# Reshaping a nanobody against a DUF4325 domain-containing protein

A phenylalanine projects from a helix of the target, a DUF4325 domain-containing protein, and the starting nanobody gathers side chains from its CDR1 and CDR2 loops around that ring. The CDR3 loop lies across neighboring hydrophobic residues and lysines. All structures and effects on binding described here come from computer prediction, with nothing measured.

Target sequence: MLIKLFEMYNTDILGTRYEGEKLRIILKKYLENTKDIIYIDFNNINVVTHSFLDQAVGTLFSEYGPIVFKRIKFKNAQNSVKSIGKLIKIDRVRDFIFKPDKYAYKKVPLHILNHFKSNYHRI

Starting nanobody: QVQLVESGGGLVQAGGSLRLSCAASGALSDLFIVTWFRQAPGKEREFVAAVMTSSDETTYLPSVKGRFTISRDNAKNTVYLQMSSLKPEDTAVYYCGGISPDGEFWPDESDYWGQGTQVTVSS

Predicted starting complex, target first:
């Protein structure tokens, strides 16, 4: 599954939680209903803010936990976008491990979970 | 890729103490979190403790809290698990794992998985 941000938004600057919420709705639909890896294509996107990426992806981690980072991948992301994504990951993984009661994570459907699992159980 | 090597296991009587070491092949600062897991025969791998590589923040499995202490020495690129008041139920192979800020995986799926060190607690 490939989501081309420039085609979706027709702009090279993605700065707001409102814009992030539109992407979040799409990502949530595929996360819950498919086994596919979801690629976000940043081609022709020059500026992405923390607020945009946190609303789009960070809040999904708060809802579903670590499966989000196995299912959602970046393509054609500039180093600035990768750095923001890393900060979001660090914050969410830190909370998941050290503050396990901070969020009430939803269970991922078992058939989706098993597609991404090794022979061992996830945390 | 960072390699982790566990050591310090052995046979100890109930109520005794052991200190496990997890030596990293590179700088600990290349990892985000270092974890200890254990696996007893016929049981699933169980989370034991974790430490941030950049702070003193730690977390523990409830059944070992107060008996086990995780710590790190960044100068030696080593994480320790100090085990005291050991019980026969603590008998397992102990593994350390690492989470990288750039990785996509969790400790139970990490390529930074050591070979394990056996801890046996006799009654």
């Amino acid at each position: 599954m490939l989501i081309k941000l420039f085609e979706m938004y027709n702009t090279d600057i993605l700065g707001t939680r409102y814009e992030g919420e539109k992407l979040r709705i799409i990502l949530k639909k595929y996360l819950e209903n498919t086994k596919d890896i979801i690629y976000i294509d940043f081609n022709n996107i020059n500026v992405v803010t923390h607020s945009f990426l946190d609303q789009a992806v960070g809040t999904l981690f708060s809802e579903y936990g670590p499966i989000v980072f196995k299912r959602i991948k970046f393509k054609n992301a500039q180093n600035s976008v990768k750095s923001i994504g890393k900060l979001i990951k660090i914050d969410r993984v830190r909370d998941f491990i050290f503050k396990p009661d901070k969020y009430a994570y939803k269970k991922v459907p078992l058939h989706i979970l098993n597609h991404f699992k090794s022979n061992y159980h996830r945390i | 890729q960072v390699q982790l090597v566990e050591s310090g296991g052995g046979l100890v009587q109930a109520g005794g103490s052991l200190r496990l070491s997890c030596a990293a092949s590179g700088a600990l600062s290349d990892l985000f979190i270092v974890t200890w897991f254990r696996q007893a025969p016929g049981k699933e791998r169980e989370f034991v403790a974790a430490v941030m590589t950049s702070s003193d923040e730690t977390t523990y499995l409830p059944s070992v809290k107060g008996r086990f202490t995780i710590s790190r020495d960044n100068a030696k690129n080593t994480v320790y698990l100090q085990m005291s008041s050991l019980k026969p139920e603590d008998t397992a192979v102990y593994y350390c794992g690492g989470i990288s800020p750039d990785g996509e995986f969790w400790p139970d799926e990490s390529d930074y998985w050591g070979q394990g060190t056996q801890v046996t607690v006799s009654s």

Residues are numbered sequentially along each chain, without an antibody numbering scheme. Each variant changes the binder and is compared with the parent sequence, meaning the best design so far.

## Phe32Ser and Ala50Lys

Q: The binder's Phe32, in CDR1, rests on target Ile90, Val93 and Arg94, while Ala50, in CDR2, meets target Phe98. What if they become serine and lysine?

A: The variant is far less likely to bind, by the model, and is dropped. No reliable complex emerges. Removing a ring or crowding Phe98 could each be responsible.

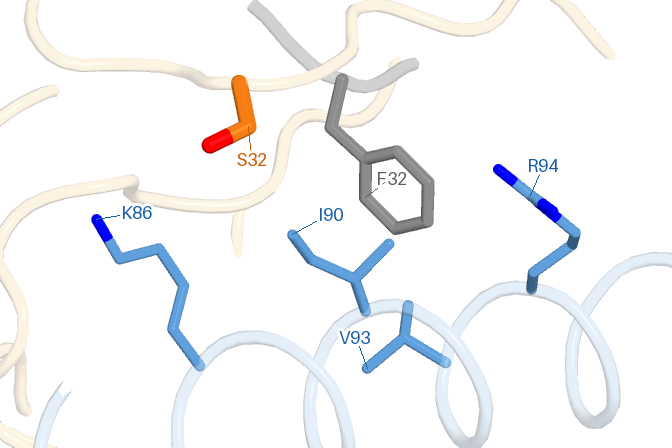
Phe32Ser beside target Lys86, Ile90, Val93 and Arg94, with the old side chain gray, the new one orange and target residues blue. Dashes in these pictures mark polar contacts in a single prediction; only those that persist from model to model count as bonds in the text.

## Gly103Tyr and Phe105Ser

Q: In CDR3, Gly103 makes a backbone hydrogen bond to target Lys89, and Phe105 has no steady partner. How do tyrosine and serine fare?

A: The pair is predicted to improve binding and joins the parent sequence. The binder shifts, and Tyr103 settles against target Val57, Phe69, Phe74 and Gly85, hydrogen bonding to the backbone of Ile72. Ser105 only grazes target Lys89, which gains backbone hydrogen bonds from binder Ser100 and Asp102. Filling a hydrophobic patch plausibly helps, though the two changes are not separated.

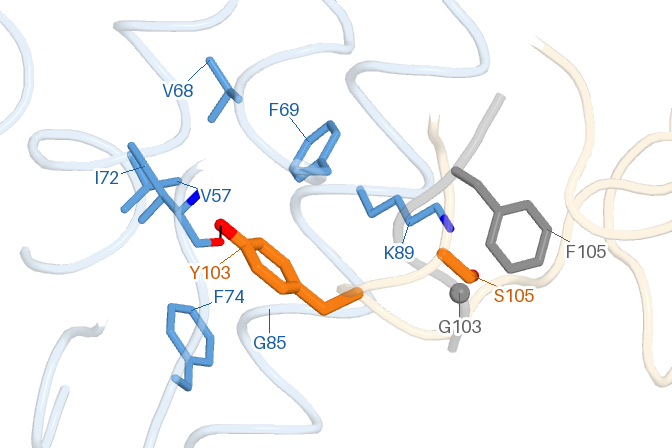
Gly103Tyr and Phe105Ser near target Phe69, Ile72, Phe74 and Lys89, with the old binder laid onto the new pose.

## Trp106Lys

Q: Trp106, in CDR3, lies against target Pro66, Lys89 and Val93. Can lysine replace it?

A: The change is predicted to impair binding, so tryptophan stays. Lys106 only brushes target Lys73, and the binder moves, parting Ala50 from target Phe98 and Tyr103 from target Val57. The large ring probably supplies hydrophobic cover that this parent sequence needs.

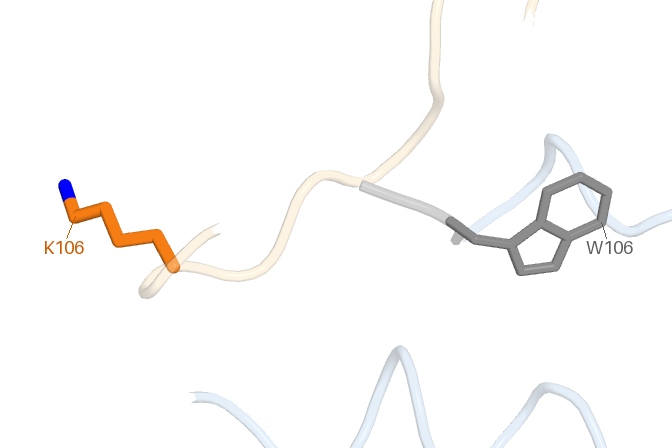
Trp106Lys, with the old binder laid onto the new pose and no target residue close enough to draw.

## Met52Gly

Q: Met52, in CDR2, leans on target Arg94 and Phe98. What follows if glycine removes its side chain?

A: Predicted binding is about the same, and the parent sequence stands. Gly52 scarcely reaches target Phe98, but the pose adjusts and binder Glu57 comes against target Arg94, perhaps compensating.

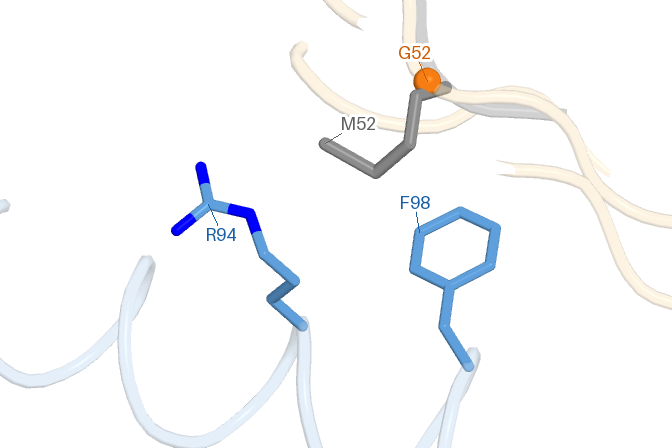
Met52Gly beside target Arg94 and Phe98.

## Glu57Ser

Q: Glu57, also in CDR2, sits against target Phe98. Will a smaller, neutral serine do?

A: By the model, binding becomes much less likely, and Glu57 is retained. The binder cannot be placed with confidence. Glutamate may offer both the length to cover Phe98 and a charge suited to nearby target Arg94.

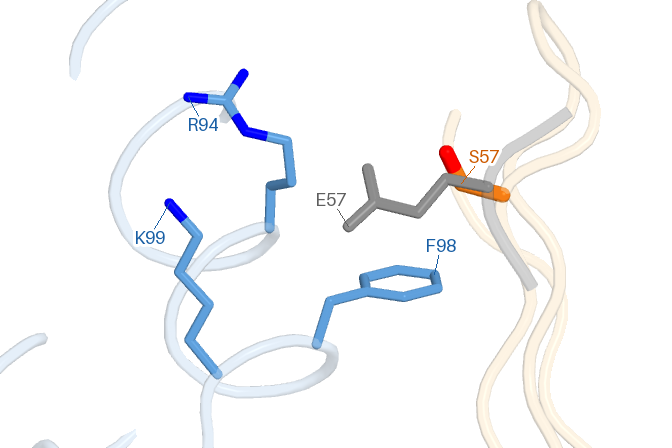
Glu57Ser near target Arg94, Phe98 and Lys99.

## Glu109Leu and Ser110Tyr

Q: Late in CDR3, Glu109 just touches target His115, and Ser110 makes no lasting contact. What do leucine and tyrosine bring?

A: This variant is more likely to bind, by the model, and becomes the parent sequence. Leu109 nestles against target Pro66, Val93 and Phe116, and Tyr110 also meets Phe116. Binder Trp106 lets go of target Pro66. The added hydrophobic contact probably explains the gain, with each change's share unknown.

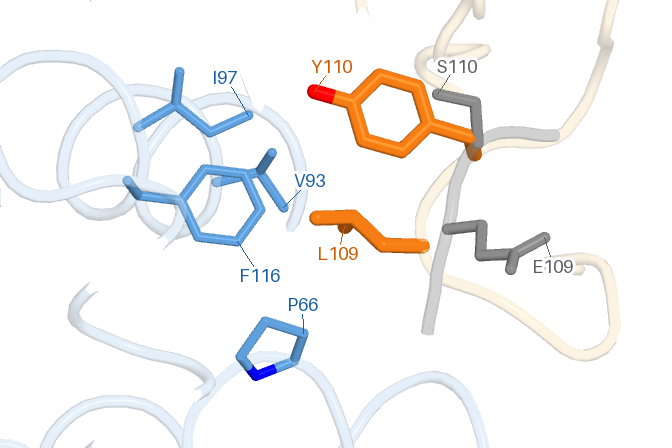
Glu109Leu and Ser110Tyr near target Pro66, Val93, Ile97 and Phe116, with the old binder laid onto the new pose.

## Asp102Phe and Tyr103Gly

Q: Binder Asp102 has a backbone hydrogen bond to target Lys89, while Tyr103 covers target Phe69, Phe74 and Gly85 and bonds to Ile72. What if the ring comes one position earlier, with phenylalanine at 102 and glycine at 103?

A: The model predicts greatly impaired binding, and neither change is kept. In a shifted pose, Phe102 lies on target Lys86 and Gly103 hardly touches target Lys89. The new ring apparently cannot replace the tyrosine's contacts.

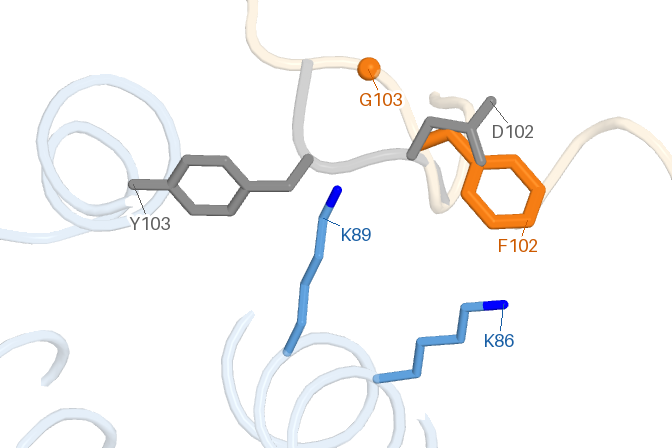
Asp102Phe and Tyr103Gly near target Lys86 and Lys89, with the old binder laid onto the new pose.

## Ala50Lys

Q: Binder Ala50 still touches target Phe98. What does lysine do here on its own?

A: It is predicted to impair binding severely and is discarded. The model finds no trustworthy arrangement. A long, charged chain probably fits poorly beside that ring. This could account for the earlier result with Phe32Ser, whose own effect remains unknown.

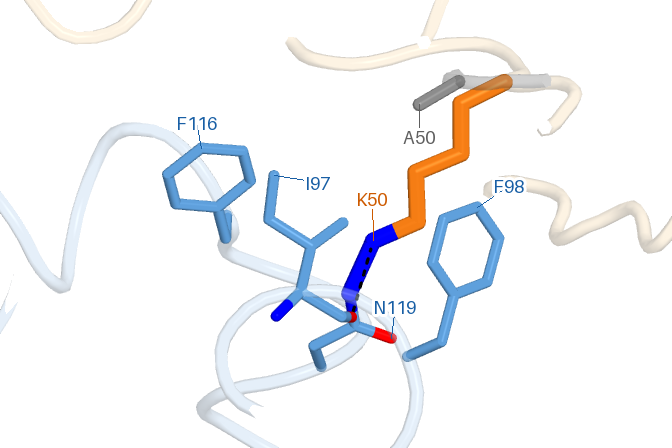
Ala50Lys near target Ile97, Phe98, Phe116 and Asn119.

## Ala50Gln and Leu109Phe

Q: Binder Ala50 meets target Phe98, and Leu109 meets target Pro66, Val93 and Phe116. How do glutamine and phenylalanine compare?

A: Binding is far less likely, by the model, so the parent sequence is unchanged. Again the placement is uncertain. Glutamine may crowd position 50, as lysine seems to, but the bulkier Phe109 could also contribute.

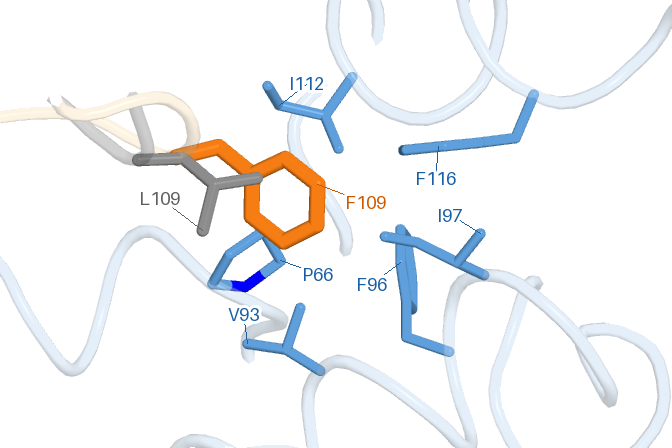
Leu109Phe among target Pro66, Val93, Phe96 and Phe116.

## Tyr103Gly and Ser105Ala

Q: Binder Tyr103 contacts target Phe69, Ile72, Phe74 and Gly85, and Ser105 skims target Lys73 and Lys89. What comes of trimming them to glycine and alanine?

A: The pair is predicted to impair binding and is set aside. Gly103 only grazes target Lys89, Ala105 has no steady contact, and the binder shifts, losing Ser100's hydrogen bond to Lys89. Both variants that remove the tyrosine fare poorly, suggesting that its contacts matter.

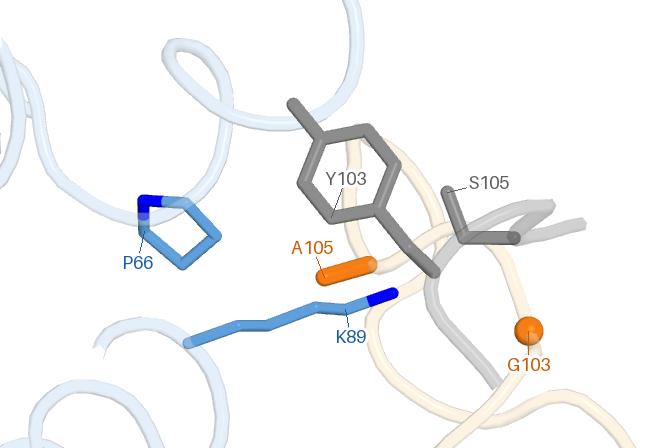
Tyr103Gly and Ser105Ala near target Pro66 and Lys89, with the old binder laid onto the new pose.

## Ser100Pro

Q: Ser100, in CDR3, makes a backbone hydrogen bond to target Lys89. What happens with proline?

A: The model makes this variant less likely to bind, and serine remains. The hydrogen bond survives, although binder Pro62 loses touch with target Ser118. The contacts explain little here; proline may constrain the loop unfavorably.

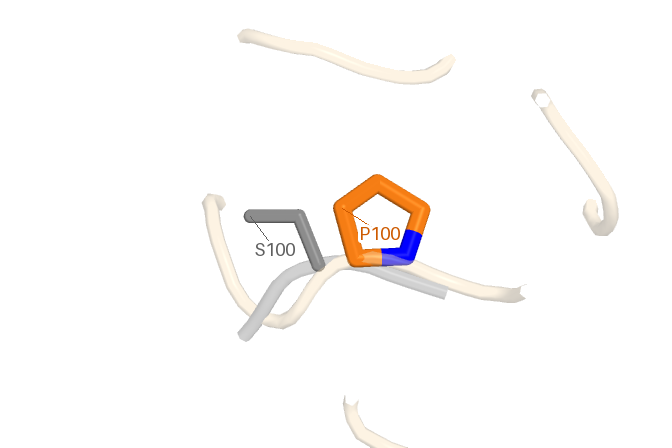
Ser100Pro, with no target residue close enough to draw.

## Val51Ile and Ser105Asp

Q: Val51, in CDR2, barely reaches target Phe98, and binder Ser105 lightly touches target Lys73 and Lys89. Do isoleucine and aspartate make a difference?

A: Predicted binding hardly moves, and neither is adopted. Ile51 stays marginal, Asp105 only brushes target Lys73, and binder Trp106 regains target Pro66. The added charge forms no salt bridge, which may be why it brings no benefit.

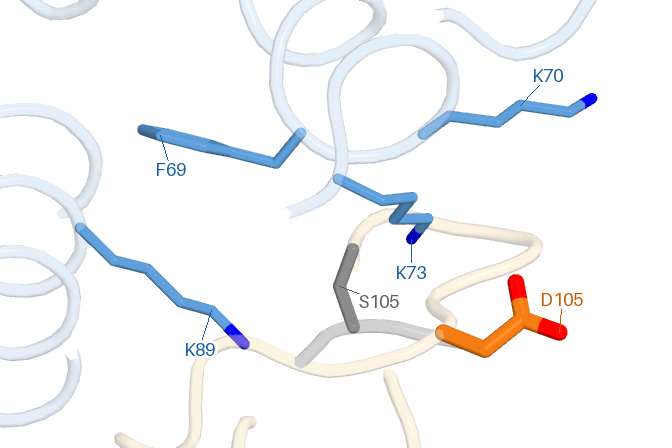
Ser105Asp near target Phe69, Lys70, Lys73 and Lys89.

## Trp106Lys

Q: In the current parent sequence, binder Trp106 only grazes target Lys73. How does lysine fare in this setting?

A: This time it is predicted to improve binding, and it enters the parent sequence. Lys106 has no steady target contact, and binder Pro62 leaves target Ser118, so the contacts do not explain the gain. Binder Leu109 now covers target Pro66 and Val93, which probably makes the tryptophan dispensable. The same change can have opposite effects as its neighbors change.

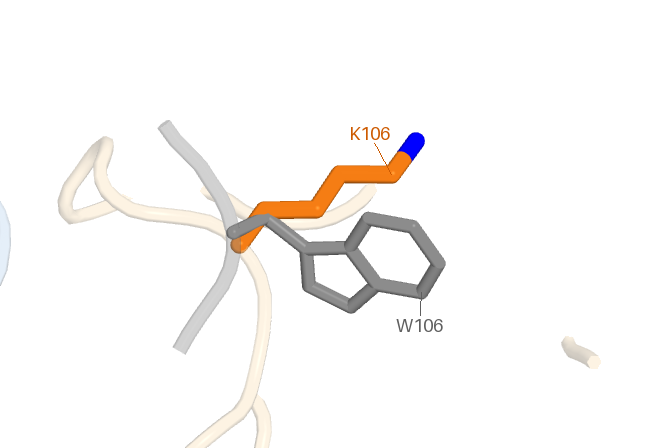
Trp106Lys, with no target residue near enough to be shown.

## Glu57Phe and Pro101Tyr

Q: Binder Glu57 now forms a salt bridge with target Arg94 while touching Phe98. Pro101, in CDR3, rests on target Lys86 and Ile90. What if they become phenylalanine and tyrosine?

A: Together they are predicted to impair binding and are not carried forward. Phe57 lies against target Arg94 and Phe98 but cannot pair charges, and Tyr101 keeps only target Ile90. Binder Asp111 also loses its salt bridge to target Lys89. The lost charge pairs may outweigh the added rings.

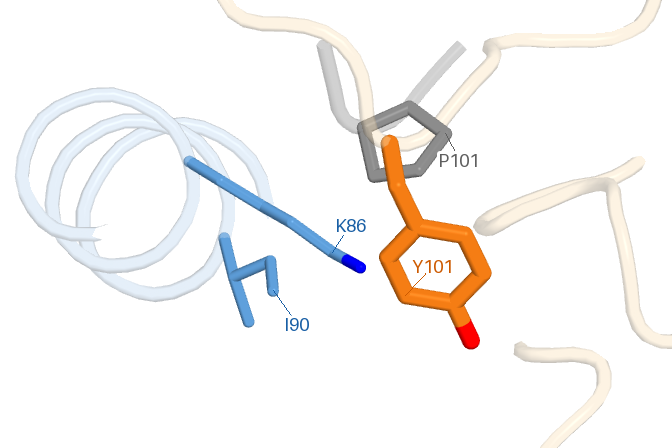
Pro101Tyr beside target Lys86 and Ile90.

## Tyr103Phe and Glu104Gly

Q: Binder Tyr103 sits among target Val57, Phe69, Ile72, Phe74 and Gly85, bonding to the Ile72 backbone, and Glu104 touches target Phe74. Can phenylalanine and glycine stand in?

A: The variant is less likely to bind, by the model, and is passed over. Phe103 keeps most of the packing but lacks the hydroxyl for that bond, while Gly104 makes a backbone hydrogen bond to target Lys73. The hydroxyl may matter, though losing Glu104 could also be costly.

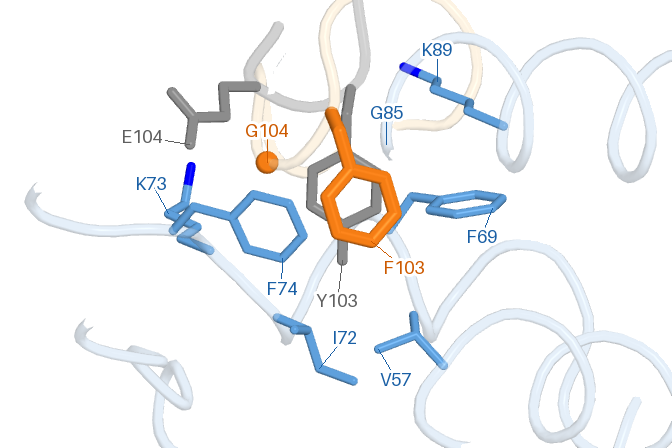
Tyr103Phe and Glu104Gly near target Phe69, Ile72, Lys73 and Phe74.

## Glu57Asp and Leu109Gln

Q: Binder Glu57 engages target Arg94 and Phe98, and Leu109 now contacts target Pro66, Val93 and Phe96. How do aspartate and glutamine perform?

A: A large loss of binding is predicted, so the parent sequence holds. Asp57 keeps target Phe98 but loses the salt bridge, Gln109 finds no steady partner, and the binder repositions. Aspartate may be too short, and glutamine too polar for its hydrophobic surroundings.

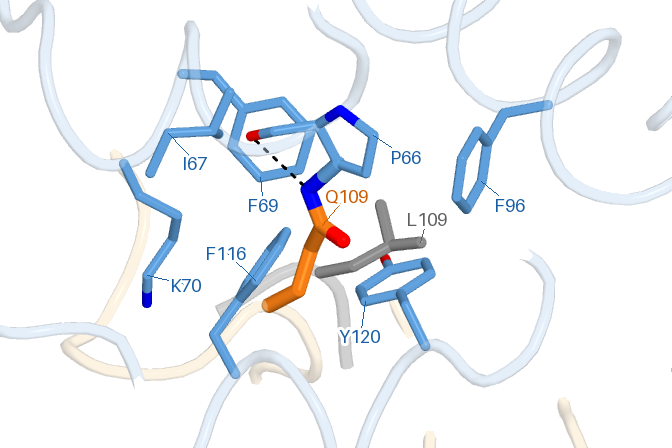
Leu109Gln near target Pro66, Phe69, Phe96 and Phe116.

## Ile33Asn

Q: Ile33, in CDR1, presses on target Ile97 and Phe98. What does the similarly sized asparagine do?

A: It is predicted to impair binding greatly, and isoleucine stays. Asn33 only skims both residues, and binder Ala50 loses target Phe98 too. A polar amide probably makes a poor partner for this hydrophobic surface.

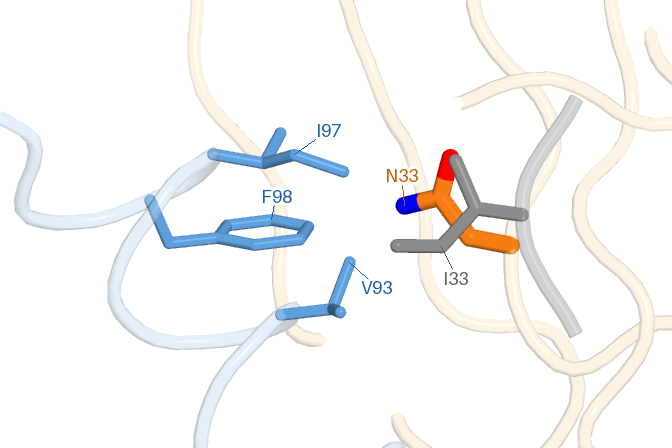
Ile33Asn beside target Val93, Ile97 and Phe98.

## Thr58Ile and Tyr103Arg

Q: Thr58, in CDR2, lightly touches target Phe98, and binder Tyr103 occupies the patch around target Phe69, Ile72 and Phe74. What about isoleucine and arginine?

A: By the model, this pair is less likely to bind, and it is left behind. Ile58 remains peripheral, while Arg103 makes only a backbone hydrogen bond to target Lys89. The pose shifts, and binder Asp102 and Asp111 lose their bonds to Lys89. Vacating the hydrophobic patch is the likelier cause.

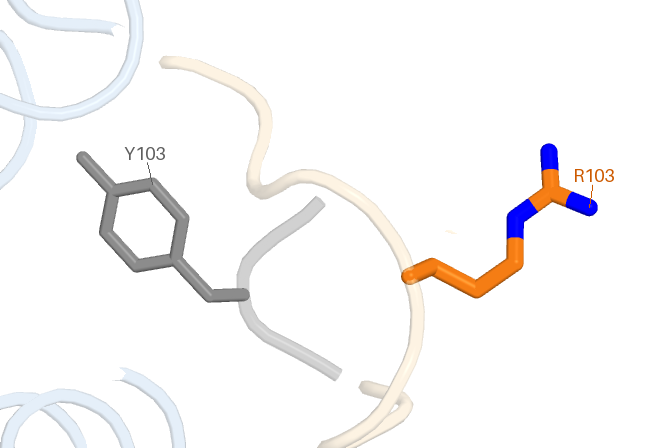
Tyr103Arg, with the old binder laid onto the new pose and no target residue close enough to draw.

## What this target wants from a binder

The best design carries Gly103Tyr, Phe105Ser, Trp106Lys, Glu109Leu and Ser110Tyr. By the model, it is far more likely to bind than the starting nanobody, and its interface is predicted with confidence.

Final nanobody: QVQLVESGGGLVQAGGSLRLSCAASGALSDLFIVTWFRQAPGKEREFVAAVMTSSDETTYLPSVKGRFTISRDNAKNTVYLQMSSLKPEDTAVYYCGGISPDYESKPDLYDYWGQGTQVTVSS

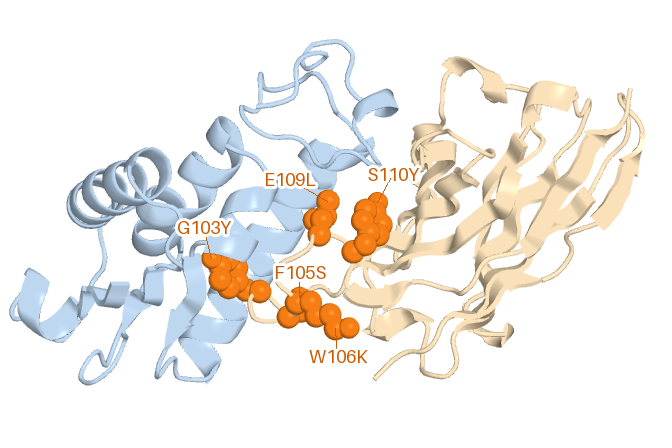
The whole final complex, with the target pale blue, the binder pale orange and side chains that differ from the start as orange spheres.

Around target Phe98, the predictions favor a hydrophobic Ile33, a small Ala50, and Glu57, which can also pair with target Arg94. Binder Met52 appears more forgiving.

In CDR3, they favor tyrosine at 103, with its ring against target Phe69 and Phe74 and a hydrogen bond to the Ile72 backbone. Leucine at 109 suits target Pro66, Val93 and Phe96, whereas its companion Tyr110 keeps no steady contact. Lysine at 106 is favored only after that pair is in place.

Target Lys89 is held by the backbone of binder Ser100 and Asp102, a hydrogen bond from Ser105 and a salt bridge from Asp111. Framework residues, including Phe37, Phe47 and Trp113, also meet the target around His111, though no variant tests them.

The predictions argue against long polar side chains at binder position 50, asparagine at 33, replacing Glu57, proline at 100, and leaving the hydrophobic patches at 103 and 109 uncovered.